# Reading a nanobody interface on a putative dehydratase

The surface this nanobody covers spans a helix, strands and short loops of its target, a putative pterin-4-alpha-carbinolamine dehydratase from Neptunomonas. Hydrophobic side chains lie there among acidic ones. Every structure and binding effect described here is computed, not measured.

Target sequence: MSLEQKTCEACRADAPRVEGDALLHYLEQVSQWTLIDESTEAKISRVYTFADFATAWSFVDKVAALAEAEDHHPKLILEWGKVEVCWWTHKITGLHQNDFICAAKTDRIFAQSTDTES

Starting nanobody: EVQLVESGGGLVQAGGSLRLSCVASGITLENLILAWYRQPPGNERDWVATIFGRLLWYADSVKGRFTVSRDNAKNTLYLQMNSLEPEDTATYYCWDFNNKIWGQGTLVTVSS

Backbone model:
Amino acid sequence: MSLEQKTCEACRADAPRVEGDALLHYLEQVSQWTLIDESTEAKISRVYTFADFATAWSFVDKVAALAEAEDHHPKLILEWGKVEVCWWTHKITGLHQNDFICAAKTDRIFAQSTDTES
Amino acid sequence: EVQLVESGGGLVQAGGSLRLSCVASGITLENLILAWYRQPPGNERDWVATIFGRLLWYADSVKGRFTVSRDNAKNTLYLQMNSLEPEDTATYYCWDFNNKIWGQGTLVTVSS
């Protein structure tokens, strides 16, 4: 089952972080996402580009809907023609499988918004 | 041409220490996801440690004994290995995750 087909699960405060070899394995599955070191808190981020503000805004709206459906919420930065999406799990001050699931689903939302129909 | 070259392996008694180096040429190590792996004789390659920025991760078997670090001025990744045990005997490899490049490996033998 690919990451985008999975559903986020509740994360306990004592859940283990995605670290080590597992971290590298997940990063390969969301290869356009960048690992970020922010105050020793690991996060993953991707910047998406769009033709204008309206299409970027529409994308943000869809990612927000995903966040509500999964009960897991990202940082979103909306600018003219750009959206930065950042996933991490605050409860564990780092990365959980949910972050990679949501990253993969964010990529799918983007692919559908840019006419990837064949 | 991009290359990673490990050195510093050798024979050491249990309880001893070694520092491995991985020198990069053709790339700059800063801002890369870098890892150490090891392959014990007759076994598969196991993950040891990862460094990205100030984020550090270690396999449970080496936590508290091994330290990964990077010297940007020398373009070199290090693995400081303390309190070595016979089970640490392996060929140690550095790995550049971003460019998918392995080093050639350096053999560490820990005698009891």

Residues are numbered sequentially along each chain, not by an antibody scheme. Each trial edits the template, the best binder design so far.

## The helix face and the strands

Trial 1. Is the Phe97→Gly variant worse at binding than the template?

Prediction: Yes, far worse. In the template, Phe97 of CDR3 rests against the target's helix at Leu24, Leu27 and Glu28. The variant has no reliable bound pose, probably because glycine leaves this patch uncovered and loosens the loop.

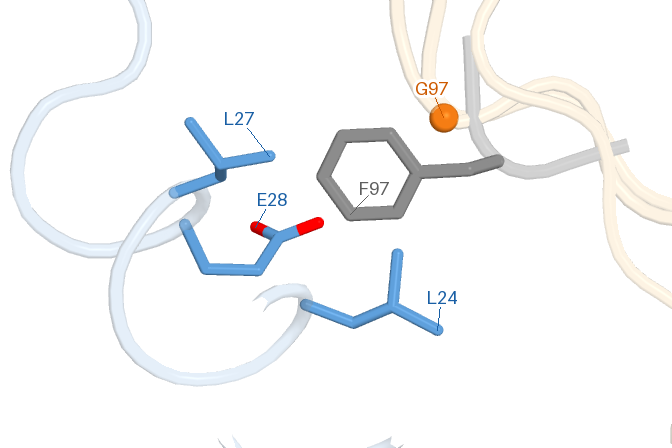
Phe97→Gly beside target Leu24, Leu27 and Glu28, with the old side chain gray, the new residue orange and the target blue. In every panel, a dashed line is a polar contact in that particular model; some don't hold up in repeat predictions, and the text doesn't count them.

Trial 2. Will Gly53→Leu/Arg54→Ile/Leu55→Thr/Trp57→Gln let the binder engage the target more strongly?

Prediction: No, much less strongly. All four sites are in CDR2. Gly53 grazes target Asp37, and Arg54 hydrogen-bonds to it through the backbone. Leu55 lies on target Asp37, Thr40 and Ala42, while Trp57 covers Glu19 and Leu23. Shrinking both nonpolar side chains may explain why no clear pose emerges, but no edit is isolated.

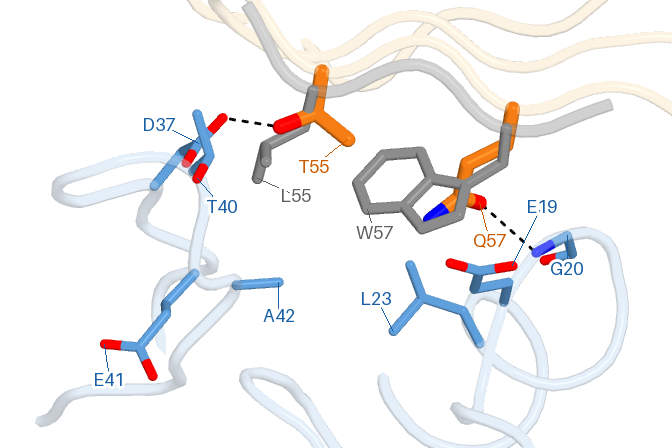
Trp57→Gln and Leu55→Thr with target Glu19, Leu23, Asp37, Thr40 and Ala42.

Trial 3. How does Gly53→Ser/Arg54→Tyr/Leu55→Thr/Phe97→Ser look for binding?

Prediction: Very poor; binding deteriorates sharply. Small polar residues replace Leu55 on the target's strands and Phe97 on its helix, and the binder's placement becomes uncertain. Losing nonpolar cover in both regions is a plausible cause.

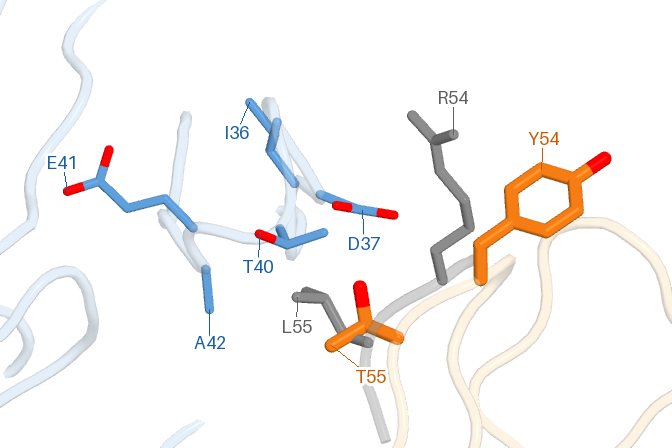
Leu55→Thr and Arg54→Tyr, overlaid on the template's pose, near target Asp37, Thr40 and Ala42.

Trial 4. In which direction does Ile33→Thr/Gly53→Asp/Leu55→Ile/Phe97→Leu shift affinity?

Prediction: Steeply downward, with no dependable pose. Ile33 in CDR1 normally touches target Leu35, and threonine is a more polar partner. Asp53 brings negative charge toward target Asp37, while positions 55 and 97 stay hydrophobic but change shape. Any of these could contribute.

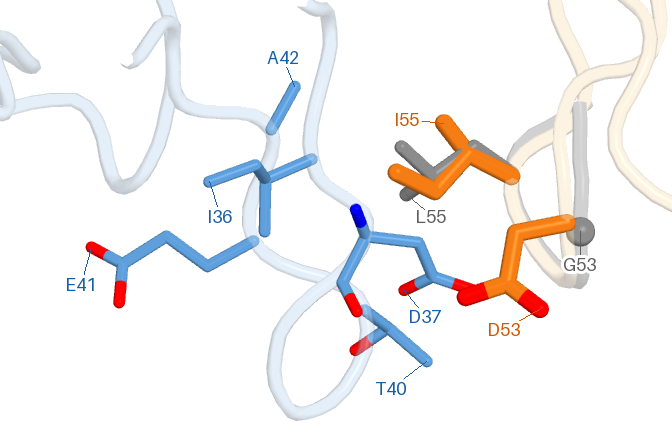
Leu55→Ile and Gly53→Asp, overlaid on the template's pose, near target Asp37, Thr40 and Ala42.

Trial 5. Does Ile33→Val/Arg54→Ser/Leu55→Phe/Leu56→Ile bind worse than the template?

Prediction: No, they are comparable. Val33 still meets target Leu35. Ser54 keeps the backbone hydrogen bond to target Asp37 and adds another to it. Phe55 retains target Asp37 and Ala42 but trades Thr40 for Glu41. Position 56 has no lasting contact either way, and binder Trp57 gains a hydrogen bond to target Glu19. The changes seem to balance, and the template stays.

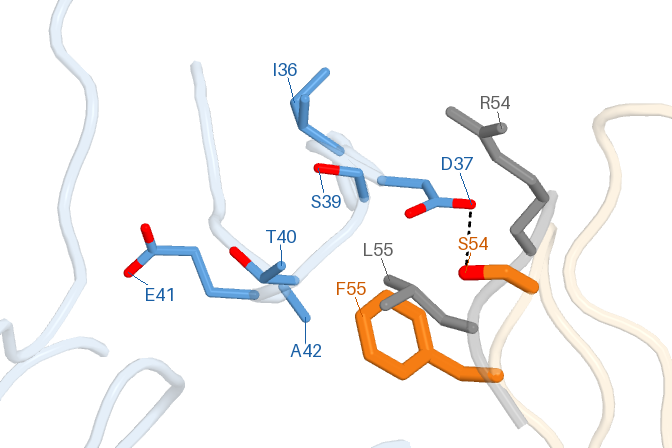
Leu55→Phe and Arg54→Ser with target Asp37, Thr40, Glu41 and Ala42.

Trial 6. Will Ile33→Thr/Phe52→His/Arg54→Met/Leu55→Ile strengthen the binder's hold?

Prediction: No, it weakens greatly. Phe52 in CDR2 lies along the target strand at Leu35, Ile36 and Asp37. Both binder residues touching target Leu35 become more polar here, which could account for the unsettled pose, though the other edits may matter too.

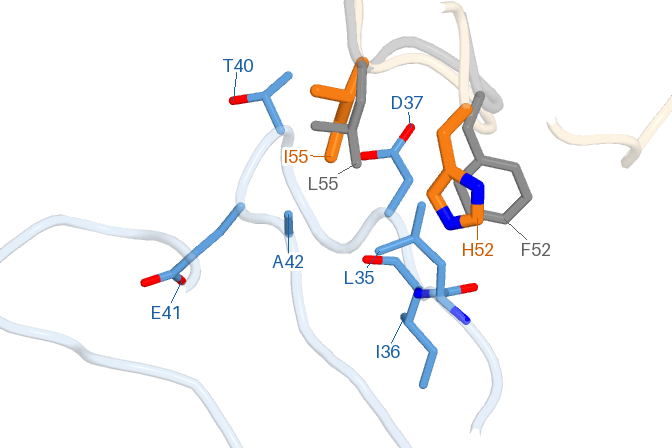
Phe52→His and Leu55→Ile, overlaid on the template's pose, near target Leu35, Ile36, Asp37 and Ala42.

Trial 7. What is the outlook for binding with Thr28→Ser/Leu29→Ile/Glu30→Arg/Phe97→His?

Prediction: Poor; binding deteriorates, and no pose is convincing. The three CDR1 residues have no stable target contact in the template, whereas Phe97 covers the helix. That makes histidine an obvious suspect, but CDR1 edits could also act indirectly through loop shape.

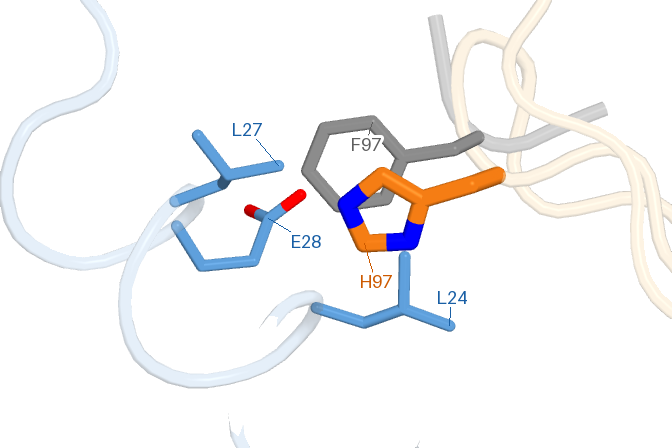
Phe97→His beside target Leu24, Leu27 and Glu28.

Trial 8. Which way does Phe52→Trp move affinity?

Prediction: Downward, by a large margin. The phenyl ring fits against target Leu35, Ile36 and Asp37, but with tryptophan the complex has no well-defined arrangement. The larger ring is probably too bulky for this site.

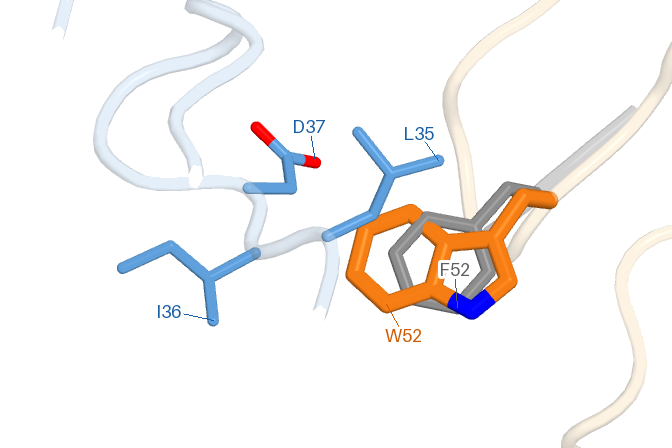
Phe52→Trp against target Leu35, Ile36 and Asp37.

## CDR2 from the helix to Asp37 of the target

Trial 9. Is Thr50→Ile a worse binder than the template?

Prediction: No, it is better. Thr50 only brushes target Leu24, while isoleucine packs against both Gly20 and Leu24. Exchanging a hydroxyl for more hydrocarbon likely fills the space beside the helix. The gain comes despite binder Asp46 now lying near the like-charged target Asp21. Ile50 joins the template.

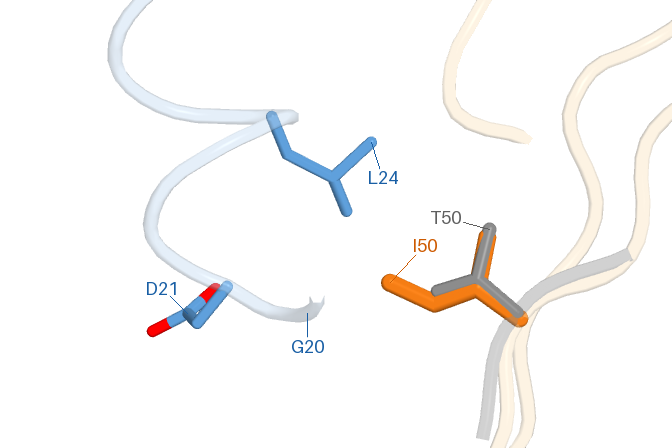
Thr50→Ile with target Gly20, Asp21 and Leu24.

Trial 10. Will Leu55→Asn make the binder engage more strongly?

Prediction: No, less strongly. Asparagine hydrogen-bonds to target Asp37 but gives up leucine's packing on Asp37, Thr40 and Ala42. Binder Asp46 is also no longer close to target Asp21. Apparently neither benefit repays the lost packing.

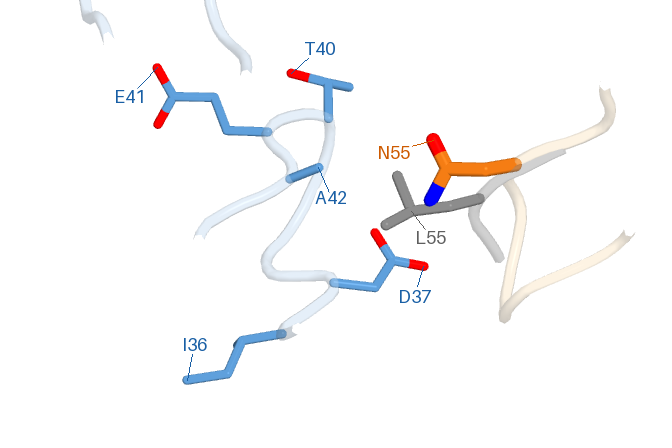
Leu55→Asn with target Asp37, Thr40 and Ala42.

Trial 11. How does Gly53→Gln look for binding?

Prediction: Promising; binding improves. Glycine hardly reaches target Asp37, whereas glutamine settles against it, and binder Trp47 in the framework picks up target Glu19. A long, neutral polar side chain may add contact without repelling the acid. Gln53 is carried forward with Ile50.

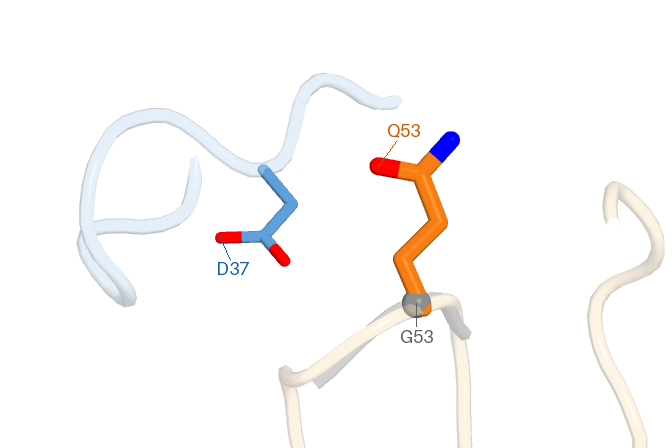
Gly53→Gln beside target Asp37.

## Packing across CDR3 and CDR2

Trial 12. In which direction does Phe97→His alone shift affinity?

Prediction: Neither; affinity is likely about unchanged. Histidine keeps packing against target Leu24 and Glu28, loses Leu27 and adds a hydrogen bond to Glu28, seemingly an even trade. This casts doubt on blaming histidine in trial 7, although the template has since changed. Phe97 stays.

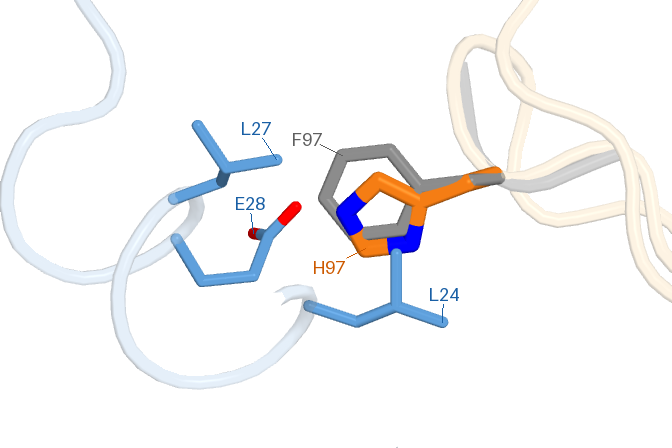
Phe97→His with Leu24, Leu27 and Glu28 of the target helix.

Trial 13. Is the Leu55→Val variant worse at binding than the template?

Prediction: Yes, far worse, with no trustworthy pose. Valine is hydrophobic but shorter, and it branches next to the backbone, so it may fail to span target Asp37, Thr40 and Ala42. Threonine and isoleucine share that branching, and the earlier variants carrying them here also fare badly.

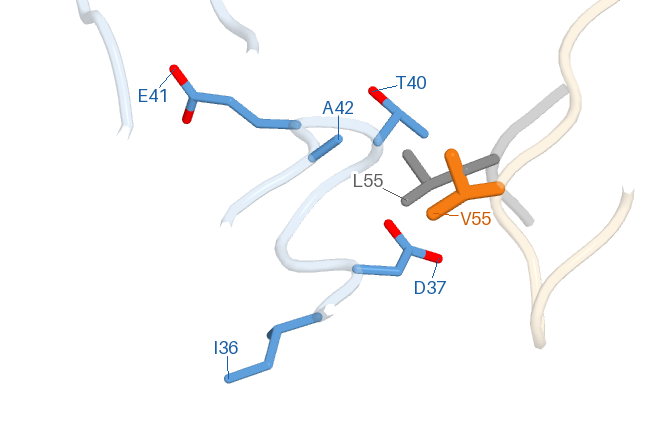
Leu55→Val with target Asp37, Thr40 and Ala42.

Trial 14. Will Ile33→Val/Ile50→Leu/Leu55→Arg/Phe97→Met tighten engagement with the target?

Prediction: No, engagement is much weaker, and the pose is unresolved. The edits reshape contacts with target Leu35 and the helix, remove the ring at 97 and put a charge at 55. Acidic neighbours might seem to invite arginine, but it may suit the packing role poorly. Its own effect cannot be separated.

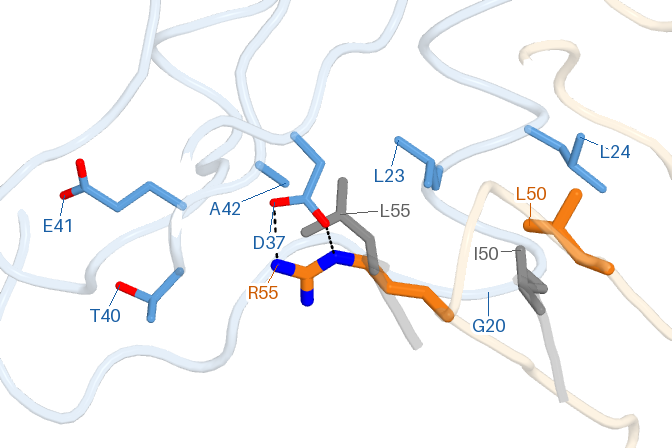
Leu55→Arg and Ile50→Leu with target Gly20, Leu24, Asp37 and Ala42.

Trial 15. How does binding look with Phe52→Met/Leu55→Lys/Trp57→Arg/Lys100→Asn?

Prediction: Very poor; binding falls steeply, with no credible placement. The binder loses the rings that cover target Leu35 and Leu23, along with Leu55. Asparagine also cannot form the salt bridge that Lys100 in CDR3 makes with target Glu28. The new positive charges do not appear to compensate.

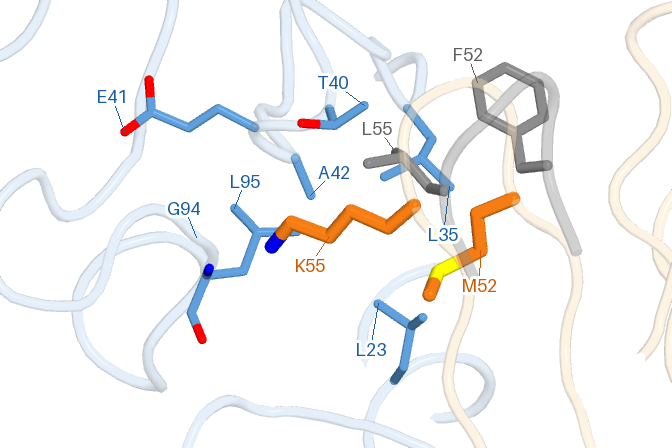
Leu55→Lys and Phe52→Met, overlaid on the template's pose, near target Leu35, Thr40, Glu41 and Ala42.

Trial 16. Which way does Ile50→Val/Gln53→Lys/Arg54→Ser/Leu55→Phe shift affinity?

Prediction: Upward; affinity likely rises. Val50 preserves contact with target Gly20 and Leu24. Lys53 only skims target Asp37, while Ser54 hydrogen-bonds to it in place of the earlier backbone bond. Phe55 covers target Asp37, Thr40 and Ala42 and adds Glu41. Elsewhere in the binder, Trp57 gains target Gly20, Trp47 loses Glu19 and Phe52 loses Asp37.

The broader packing at 55 may help, but Ser54 and Phe55 also appear in trial 5 without a net gain, so the credit belongs to the set. This variant becomes the template.

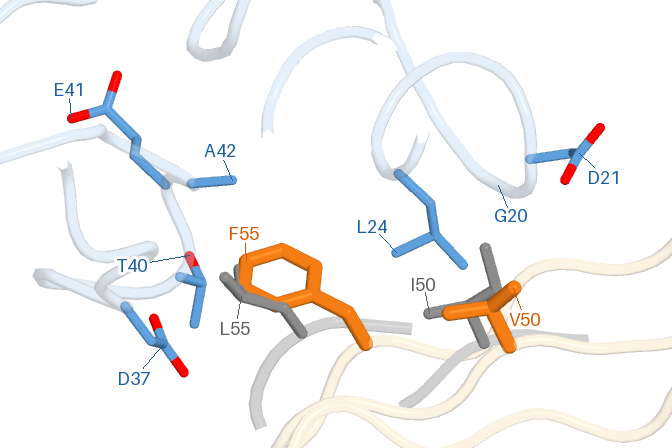
Leu55→Phe and Ile50→Val with target Gly20, Leu24, Asp37, Thr40, Glu41 and Ala42.

## The whole interface

The best design comes from trial 16 and differs from the start by Thr50→Val/Gly53→Lys/Arg54→Ser/Leu55→Phe. It has a well-defined modelled interface and is predicted to bind far better than the starting nanobody.

Final nanobody: EVQLVESGGGLVQAGGSLRLSCVASGITLENLILAWYRQPPGNERDWVAVIFKSFLWYADSVKGRFTVSRDNAKNTLYLQMNSLEPEDTATYYCWDFNNKIWGQGTLVTVSS

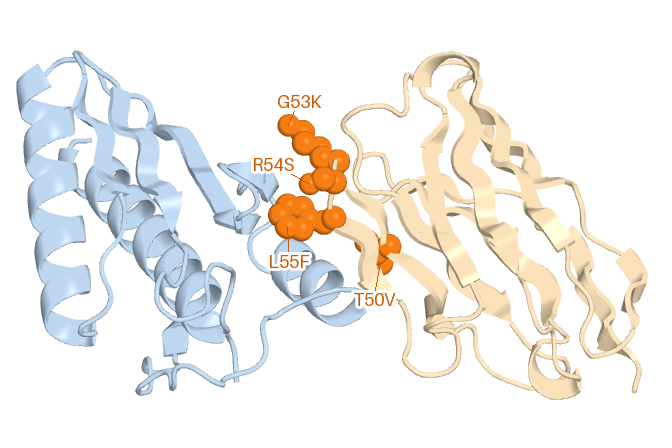
The final complex, with the target pale blue, the binder pale orange and the side chains that differ from the start as orange spheres.

On the target's helix, the predictions favor a ring at binder position 97, either phenylalanine or histidine, and a compact hydrophobic residue at 50, isoleucine or valine. Along the strands, they favor phenylalanine at 52 and leucine or phenylalanine at 55. Beside target Asp37, glutamine at 53 helps alone, while Lys53 and the hydrogen-bonding Ser54 are supported only in combination.

The best design also retains binder Ile33 on target Leu35, Tyr37 and Trp47 at target Asp21, Trp57 over target Glu19, Gly20 and Leu23, and Lys100 paired with target Glu28. None of these is tested singly.

The predictions argue against glycine at 97, tryptophan at 52, and valine or asparagine at 55. Despite its many acidic residues, this surface appears to want well-fitted packing first, with polar contacts added around it.